Designing a minibinder for a Knr4/Smi1-like protein

This site on a Knr4/Smi1-like domain-containing protein from Caulobacteraceae poses a mixed chemical problem. A strand edge offers backbone hydrogen bonds, while the helices and loops around it place nonpolar side chains close to charged ones, many of them acidic. A binder has to cover this surface while compensating the polar groups that it strips of water.

Target sequence: MADYYTKLSFELDCTEAEADRLIAAFAVAGGEAAMPADLASHFPATDPGDPLSGIAAFYDGAETFDVGACIDRRPGGVWIHGDGDPQVIAIAEFIRRLAPSALPTGFTWANDCSRSRPGGFGGGYALITHDAYEVFDVMALLGDALEAARG

Starting minibinder, 91 residues: MLRIRLKFEEDLSEEEKKEVEKIVEETFKKHNISGDIEPVIKFLKELEKKLKDKDFRLNVKFRYIPDKKTGGGKIWLDLYIIRFRRRRRRR

Backbone model:
């Protein structure tokens, strides 16, 4: 069995309408539901002949779809959590598009292993604003810091 | 605009670097990557799986600045590759 995990759990304060759209987007990306009309306006078609083209990476069926996280409604927003393979960039993009009232916002994740191995532990963060987002792994940040220290 | 840089931890051999470069190139060609975010997400998910199968770990620095006029954006992506090591038995 694969022994490496990404784990996250965070709450996002957002409106009821934003929570509805986020929950719907997770369901569509997971193949659990068809695209509702009000969600479709947030993923403008890149191919005019295919209304799903704007979310195609998240809907395309067997090979690529799985946000890898659960989303639950809570008072005042949602709770997003997962411990397998959360797709942190997709989650950041969904938050940026669908919950603008929450911005600026961010979340962190941890990486761990079922057994201790070099490179098996880590984490990172997403920082999401109206104009941009970034998703940075700490091992990549450390790699850059070491390169800079060595000159 | 799309910028991808590939970086390695210092103790990867030249053979390991070439193996990773081949996997990245093959996976990149499979996806029609430009300024759109969705193909990049698919690329990264597939790349992570392939690297994991070969005992490599993918770490990223990713930034996206959407361009409201074009529907795409600017993407900076650093791929930082480290090697998973089996824990060595005591000699």
């Amino acid at each position: 069995m694969a022994d490496y995990y990404t784990k996250l759990s965070f709450e996002l304060d957002c409106t009821e309408a934003e929570a509805d759209r986020l929950i719907a987007a997770f369901a569509v990306a997971g193949g659990e539901a068809a695209m509702p009309a009000d969600l479709a306006s947030h993923f403008p078609a890149t191919d005019p002949g295919d209304p799903l083209s704007g979310i195609a990476a998240f809907y395309d069926g067997a090979e690529t779809f799985d946000v890898g996280a659960c989303i639950d409604r809570r008072p005042g927003g949602v709770w997003i959590h997962g411990d397998g393979d959360p797709q942190v960039i997709a989650i950041a993009e969904f938050i940026r598009r669908l919950a603008p009232s929450a911005l600026p916002t961010g979340f962190t994740w941890a990486n761990d292993c079922s057994r201790s191995r070099p490179g098996g532990f880590g984490g990172g963060y997403a920082l999401i604003t109206h104009d941009a987002y970034e998703v940075f792994d700490v091992m990549a940040l450390l790699g850059d810091a070491l390169e800079a220290a060595r000159g | 605009m799309l910028r991808i840089r590939l970086k390695f931890e210092e103790d990867l051999s030249e053979e390991e670097k070439k193996e990773v470069e081949k996997i990245v190139e093959e996976t990149f060609k499979k996806h029609n990557i430009s300024g759109d975010i969705e193909p990049v997400i698919k690329f990264l998910k597939e790349l992570e799986k392939k690297l994991k199968d070969k005992d490599f770990r993918l770490n990223v620095k990713f930034r996206y600045i959407p361009d409201k006029k074009t529907g795409g954006g600017k993407i900076w992506l650093d791929l930082y590759i480290i090697r998973f090591r089996r824990r060595r038995r005591r000699r």

All structures and outcomes here are model predictions, and none comes from an experiment. Each trial mutates the binder and is compared with the reference, the best design so far, which is initially the starting sequence.

Trial 1. p.Lys45Arg changes a lysine in the binder's second helix that rests against target Gln87. Predicted affinity is about the same, and the reference stands. The arginine hydrogen-bonds to Gln87 and forms a salt bridge with target Asp60, while binder Tyr80 loses contact with target Met139. These changes may offset each other.

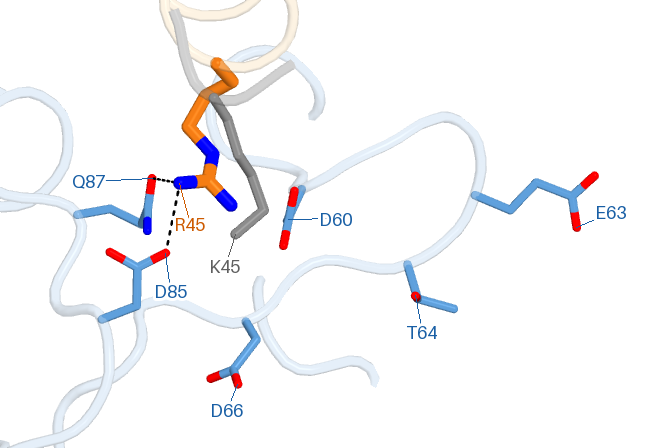
p.Lys45Arg, with the old side chain in gray, the new one in orange and target residues, including Asp60 and Gln87, in blue. Here and below, any dashes link polar atoms that lie close in one sampled model; a bond that most other predictions lack is treated as absent in the text.

Trial 2. p.Lys42Arg alters a lysine on the same helix that touches target Ala57. The variant is a better predicted binder and becomes the reference. Arg42 hydrogen-bonds to the backbone of Ala57 and also lies against target Phe58 and Tyr59, although binder Ile82 leaves target Gly119. The broad guanidinium group, rich in hydrogen-bond donors, probably suits the backbone carbonyls exposed where this target helix ends.

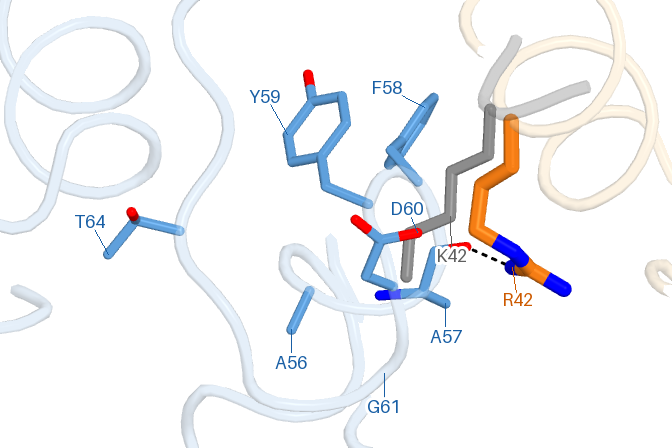
p.Lys42Arg beside target Ala56, Ala57, Phe58, Tyr59 and Asp60.

Trial 3. p.Phe62Leu falls in the binder's second strand, where phenylalanine contacts target Ile89, Tyr133 and Val135 and pairs with the Val135 backbone. Predicted affinity rises, so the reference now carries both Arg42 and Leu62. Leucine keeps the backbone pairing and the contacts with Ile89 and Tyr133, but gives up packing against Val135. Elsewhere, binder Ile82 regains target Gly119. A smaller nonpolar side chain may let the paired strands settle together more comfortably.

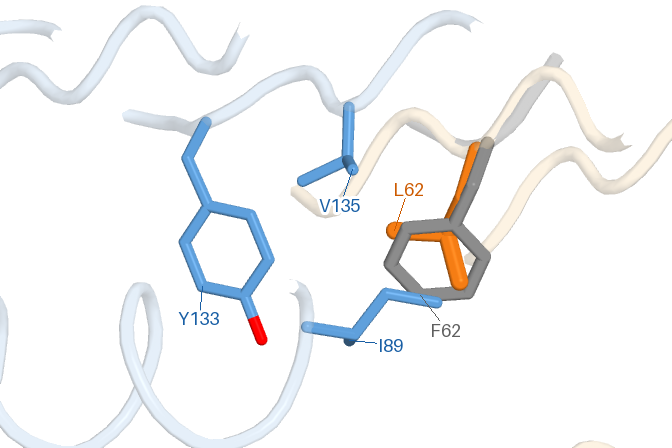
p.Phe62Leu among target Ile89, Tyr133 and Val135.

Trial 4. p.Glu10Lys reverses the charge of a binder loop residue that forms a salt bridge with target Arg150. The prediction is essentially unchanged, and Glu10 stays. The lysine now puts a positive charge near Arg150. That this costs so little suggests an exposed pair, well screened by water.

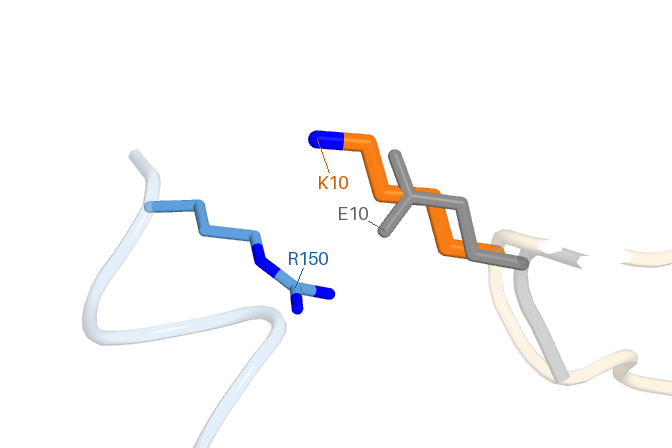
p.Glu10Lys next to target Arg150.

Trial 5. p.Ile41Phe places an aromatic ring in the binder's second helix, where isoleucine nestles against target Phe58, Ile89 and Ala90. The result is a large predicted loss, and the reference is kept. The ring retains those neighbours and adds target Phe65 and Gln87, while binder Arg57 loses its hydrogen bond to the backbone of target Gly119. Despite its extra contacts, the ring is probably too bulky to fit without disturbing the interface.

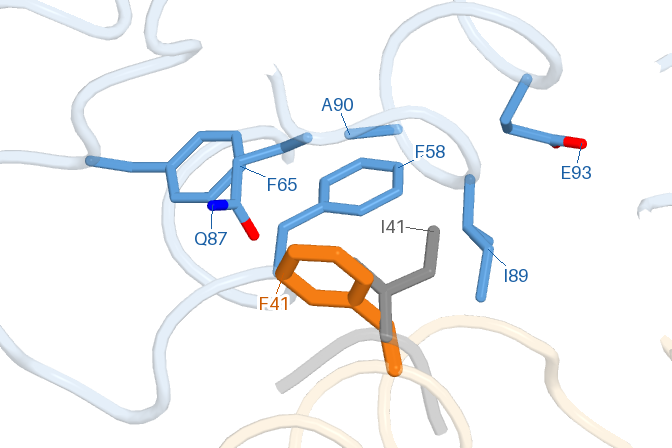
p.Ile41Phe with target Phe58, Phe65, Gln87, Ile89 and Ala90.

Trial 6. p.Ile41Tyr replaces the same isoleucine, on target Phe58, Ile89 and Ala90, with a hydroxyl-bearing ring. It comes out behind in the prediction, so Ile41 remains. Tyrosine touches those residues and target Phe65, and hydrogen-bonds to target Gln87, but binder Phe84 loses target Gly119 and Gly120. The hydrogen bond may soften the penalty seen with phenylalanine, though neither ring seems to suit this space.

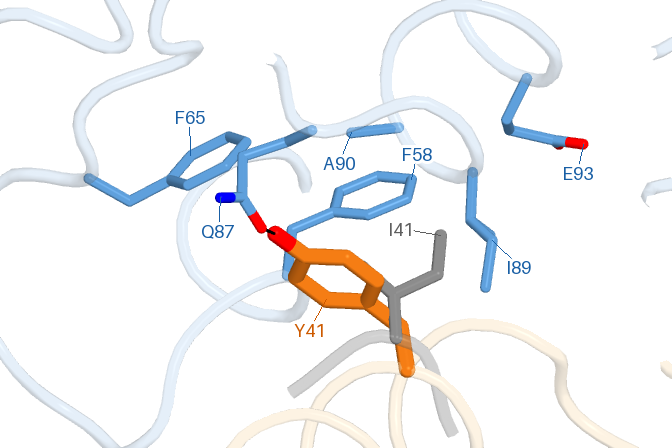
p.Ile41Tyr surrounded by target Phe58, Phe65, Gln87, Ile89 and Ala90.

Trial 7. p.Leu62Trp enlarges the binder strand residue that sits against target Ile89 and Tyr133. Predicted affinity falls sharply, and the mutation is dropped. Tryptophan keeps these contacts and the backbone pairing, and adds packing against target Val135, while binder Ile82 loses target Gly119. The pattern resembles that of the original phenylalanine, suggesting that large rings here prop the surfaces apart.

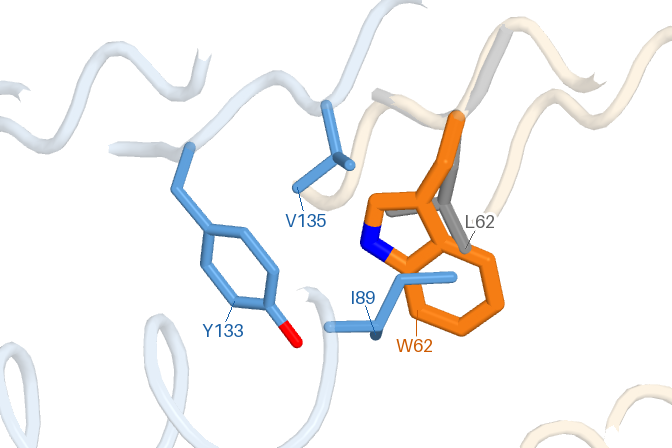
p.Leu62Trp facing target Ile89, Tyr133 and Val135.

Trial 8. p.Arg88Gln removes a charge from the binder's arginine-rich tail, at a residue that only grazes target Arg117. The variant is about level in the prediction and is not carried forward. Glutamine makes similarly marginal contact, so this position probably contributes little.

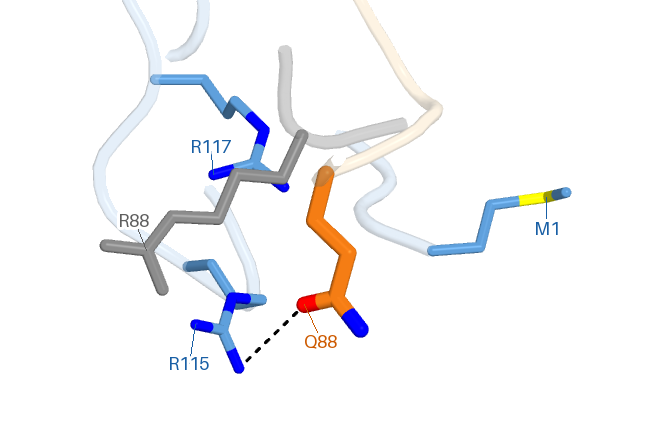
p.Arg88Gln near target Met1, Arg115 and Arg117.

Trial 9. p.Lys61Tyr changes a lysine in the binder's second strand that lies along target Phe136, Ala140 and Leu141 and forms a salt bridge with target Asp144. This is a far poorer predicted binder, and the reference holds. Tyrosine keeps Phe136 and hydrogen-bonds to target Glu134, but the other packing and the salt bridge disappear. A hydrogen bond from the backbone of binder Val60 to target Asp137 also goes. Lysine seems to serve twice here, covering nonpolar surface with its carbon chain and meeting an acid with its tip.

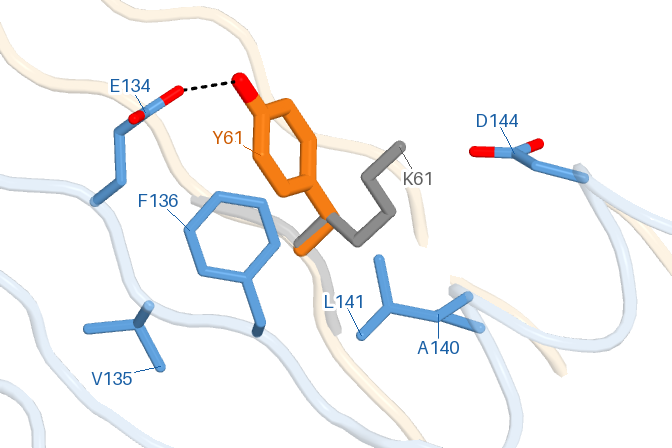
p.Lys61Tyr with target Glu134, Phe136, Ala140, Leu141 and Asp144.

Trial 10. p.Lys7Met neutralizes a residue in the binder's first strand that forms salt bridges with target Asp144 and Glu147. Predicted affinity falls, and Lys7 is retained. Methionine scarcely reaches either acid. Binder Arg5 picks up a salt bridge with Asp144, but binder Arg86 loses its own with target Asp3, and binder Val60 loses a hydrogen bond to target Asp137. Since methionine is similar to lysine in shape, the missing charge is the likely cause.

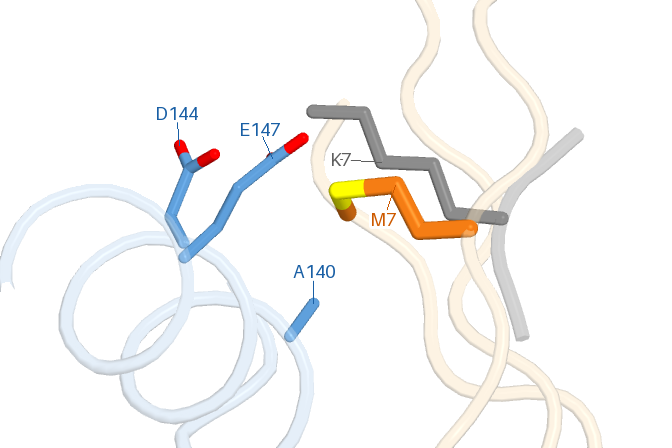
p.Lys7Met opposite target Ala140, Asp144 and Glu147.

Trial 11. p.Lys61Ala shortens the binder lysine that runs across target Phe136, Ala140 and Leu141 to Asp144. The outcome is a predicted loss, leaving the reference as it is. Alanine touches only Phe136. Both replacements at this position give up the same packing and salt bridge, and tyrosine perhaps costs more because its ring must also be accommodated.

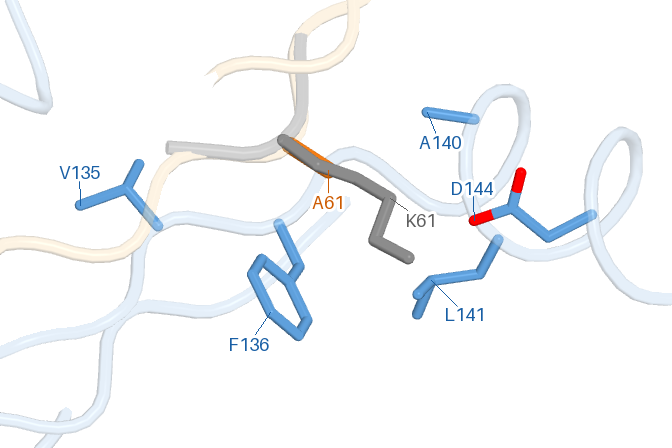
p.Lys61Ala beside target Phe136, Ala140, Leu141 and Asp144.

Trial 12. p.Arg86Ile alters a binder tail residue that contacts target Met1, pairs with the backbone of target Ala2 and forms a salt bridge with target Asp3. Predicted affinity holds roughly steady, and Arg86 stays. Isoleucine trades those interactions for packing against target Asp3 and Tyr4. Binder Lys45 and Phe84 also lose target Gln87 and Arg117, respectively. Contacts between two chain ends may be loose enough to rearrange at little cost.

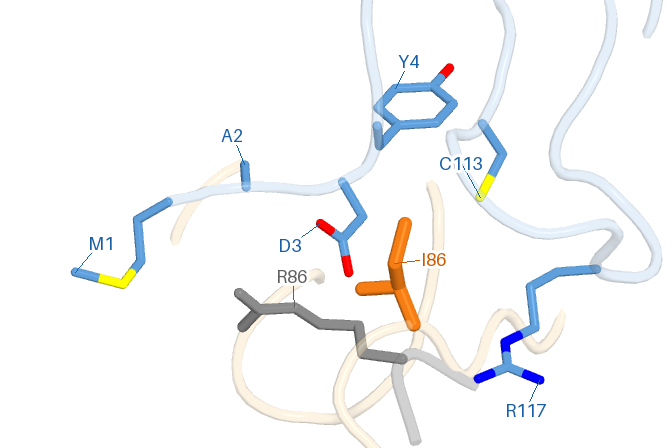
p.Arg86Ile near target Met1, Ala2, Asp3 and Tyr4.

Trial 13. p.Leu62Tyr puts a phenol ring where the binder's leucine meets target Ile89 and Tyr133. It comes out far behind in the prediction and is set aside. The tyrosine keeps the backbone pairing and both touches and hydrogen-bonds to Tyr133, but loses Ile89. Binder Arg42 also loses target Asp60, and binder Arg86 its salt bridge with target Asp3. A new hydrogen bond apparently cannot repay the added bulk and lost nonpolar contact.

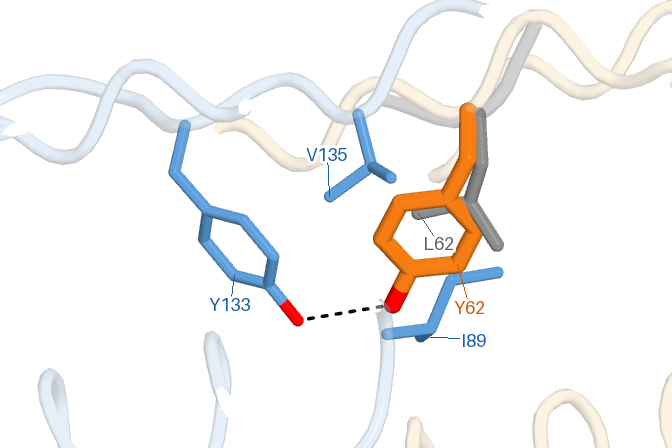
p.Leu62Tyr with target Ile89, Tyr133 and Val135.

Trial 14. p.Leu62Met swaps that leucine, against target Ile89 and Tyr133, for an unbranched side chain of similar size. The variant is a poorer predicted binder, so Leu62 remains. Methionine keeps the same partners, while binder Phe84 loses target Cys113 and binder Arg86 loses its salt bridge with target Asp3. The local contacts do not explain the result, though methionine's flexibility may give a less snug fit.

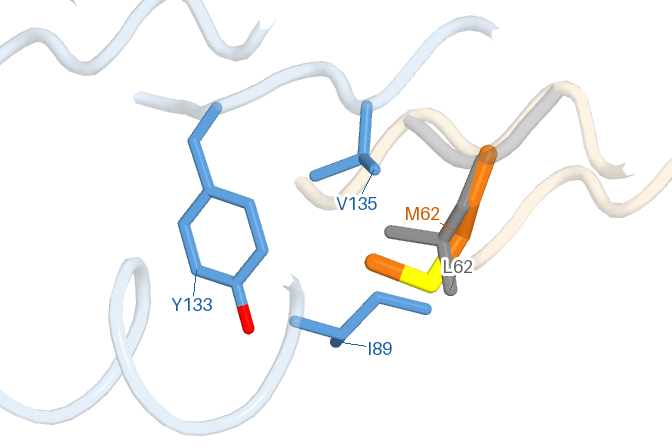
p.Leu62Met among target Ile89, Tyr133 and Val135.

Trial 15. p.Leu62Val brings a shorter branched side chain to the leucine's place beside target Ile89 and Tyr133. Predicted affinity falls, and the reference is unchanged. Valine keeps Ile89 and the backbone pairing but no longer reaches Tyr133. Binder Arg86 loses its salt bridge with target Asp3 and sits near the like-charged target Arg117. Taken with the other variants, this suggests a narrow fit, with valine too short and the aromatic rings too large.

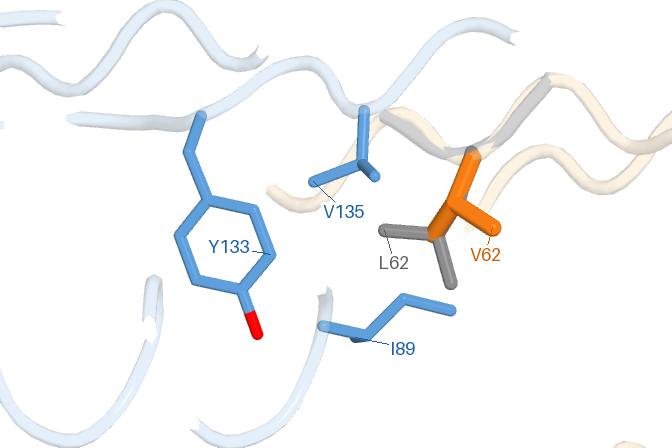
p.Leu62Val facing target Ile89, Tyr133 and Val135.

Trial 16. p.Arg88Lys keeps the positive charge at the binder tail position that brushes target Arg117. There is no clear predicted gain or loss, and Arg88 is kept. Lysine makes no lasting contact with the target. As with glutamine, the position appears to lie outside the working interface.

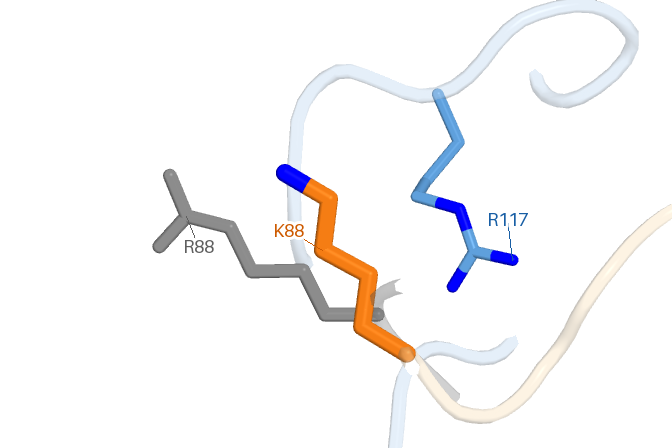
p.Arg88Lys and target Arg117.

Trial 17. p.Asn59Pro introduces proline into the binder's second strand, where asparagine leans on target Asp137 and Met139. The prediction is about even, and the reference stands. Proline keeps both contacts, although binder Val60 loses a hydrogen bond to Asp137, binder Tyr80 leaves Met139 and binder Ile82 leaves target Gly119. Proline lacks a backbone hydrogen-bond donor and often disrupts strands, and the contacts do not explain why it is tolerated here.

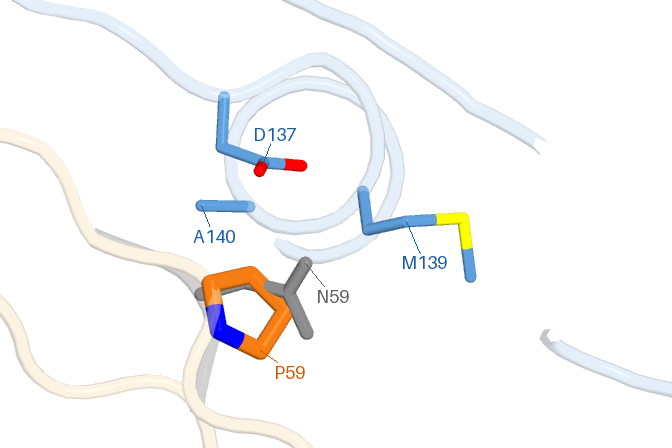
p.Asn59Pro beside target Asp137, Met139 and Ala140.

The best design overall is p.Lys42Arg/p.Phe62Leu, the reference since trial 3. It is a far better predicted binder than the starting design, and its interface is modelled with confidence.

Final sequence: MLRIRLKFEEDLSEEEKKEVEKIVEETFKKHNISGDIEPVIRFLKELEKKLKDKDFRLNVKLRYIPDKKTGGGKIWLDLYIIRFRRRRRRR

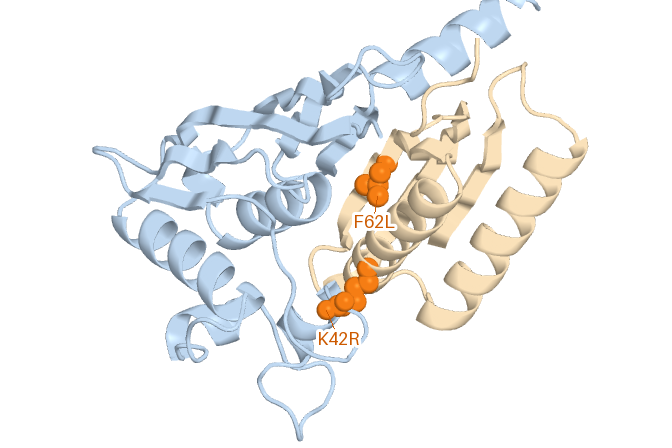
The whole final complex, with the target in pale blue, the binder in pale orange and the side chains changed by p.Lys42Arg/p.Phe62Leu as orange spheres.

For this target, the predictions favor a binder strand that pairs with the exposed strand edge, here through the backbones of binder Val60, Leu62 and Tyr64 with target Asp137, Val135 and Tyr133. Beside this pairing they favor medium-sized, branched nonpolar side chains: leucine at binder position 62, against target Ile89 and Tyr133, and isoleucine at 41, against target Phe58, Ile89 and Ala90. Around that core they favor arginine at 42, for the target backbone near Ala57, and lysines at 7 and 61, for the target helix bearing Asp144 and Glu147.

Binder positions 10, 45, 59, 86 and 88 tolerate the mutations tried, without predicted benefit. The predictions argue against aromatic rings at 41, 61 or 62, against a shorter or unbranched side chain at 62, and against removing the positive charge at 7 or 61.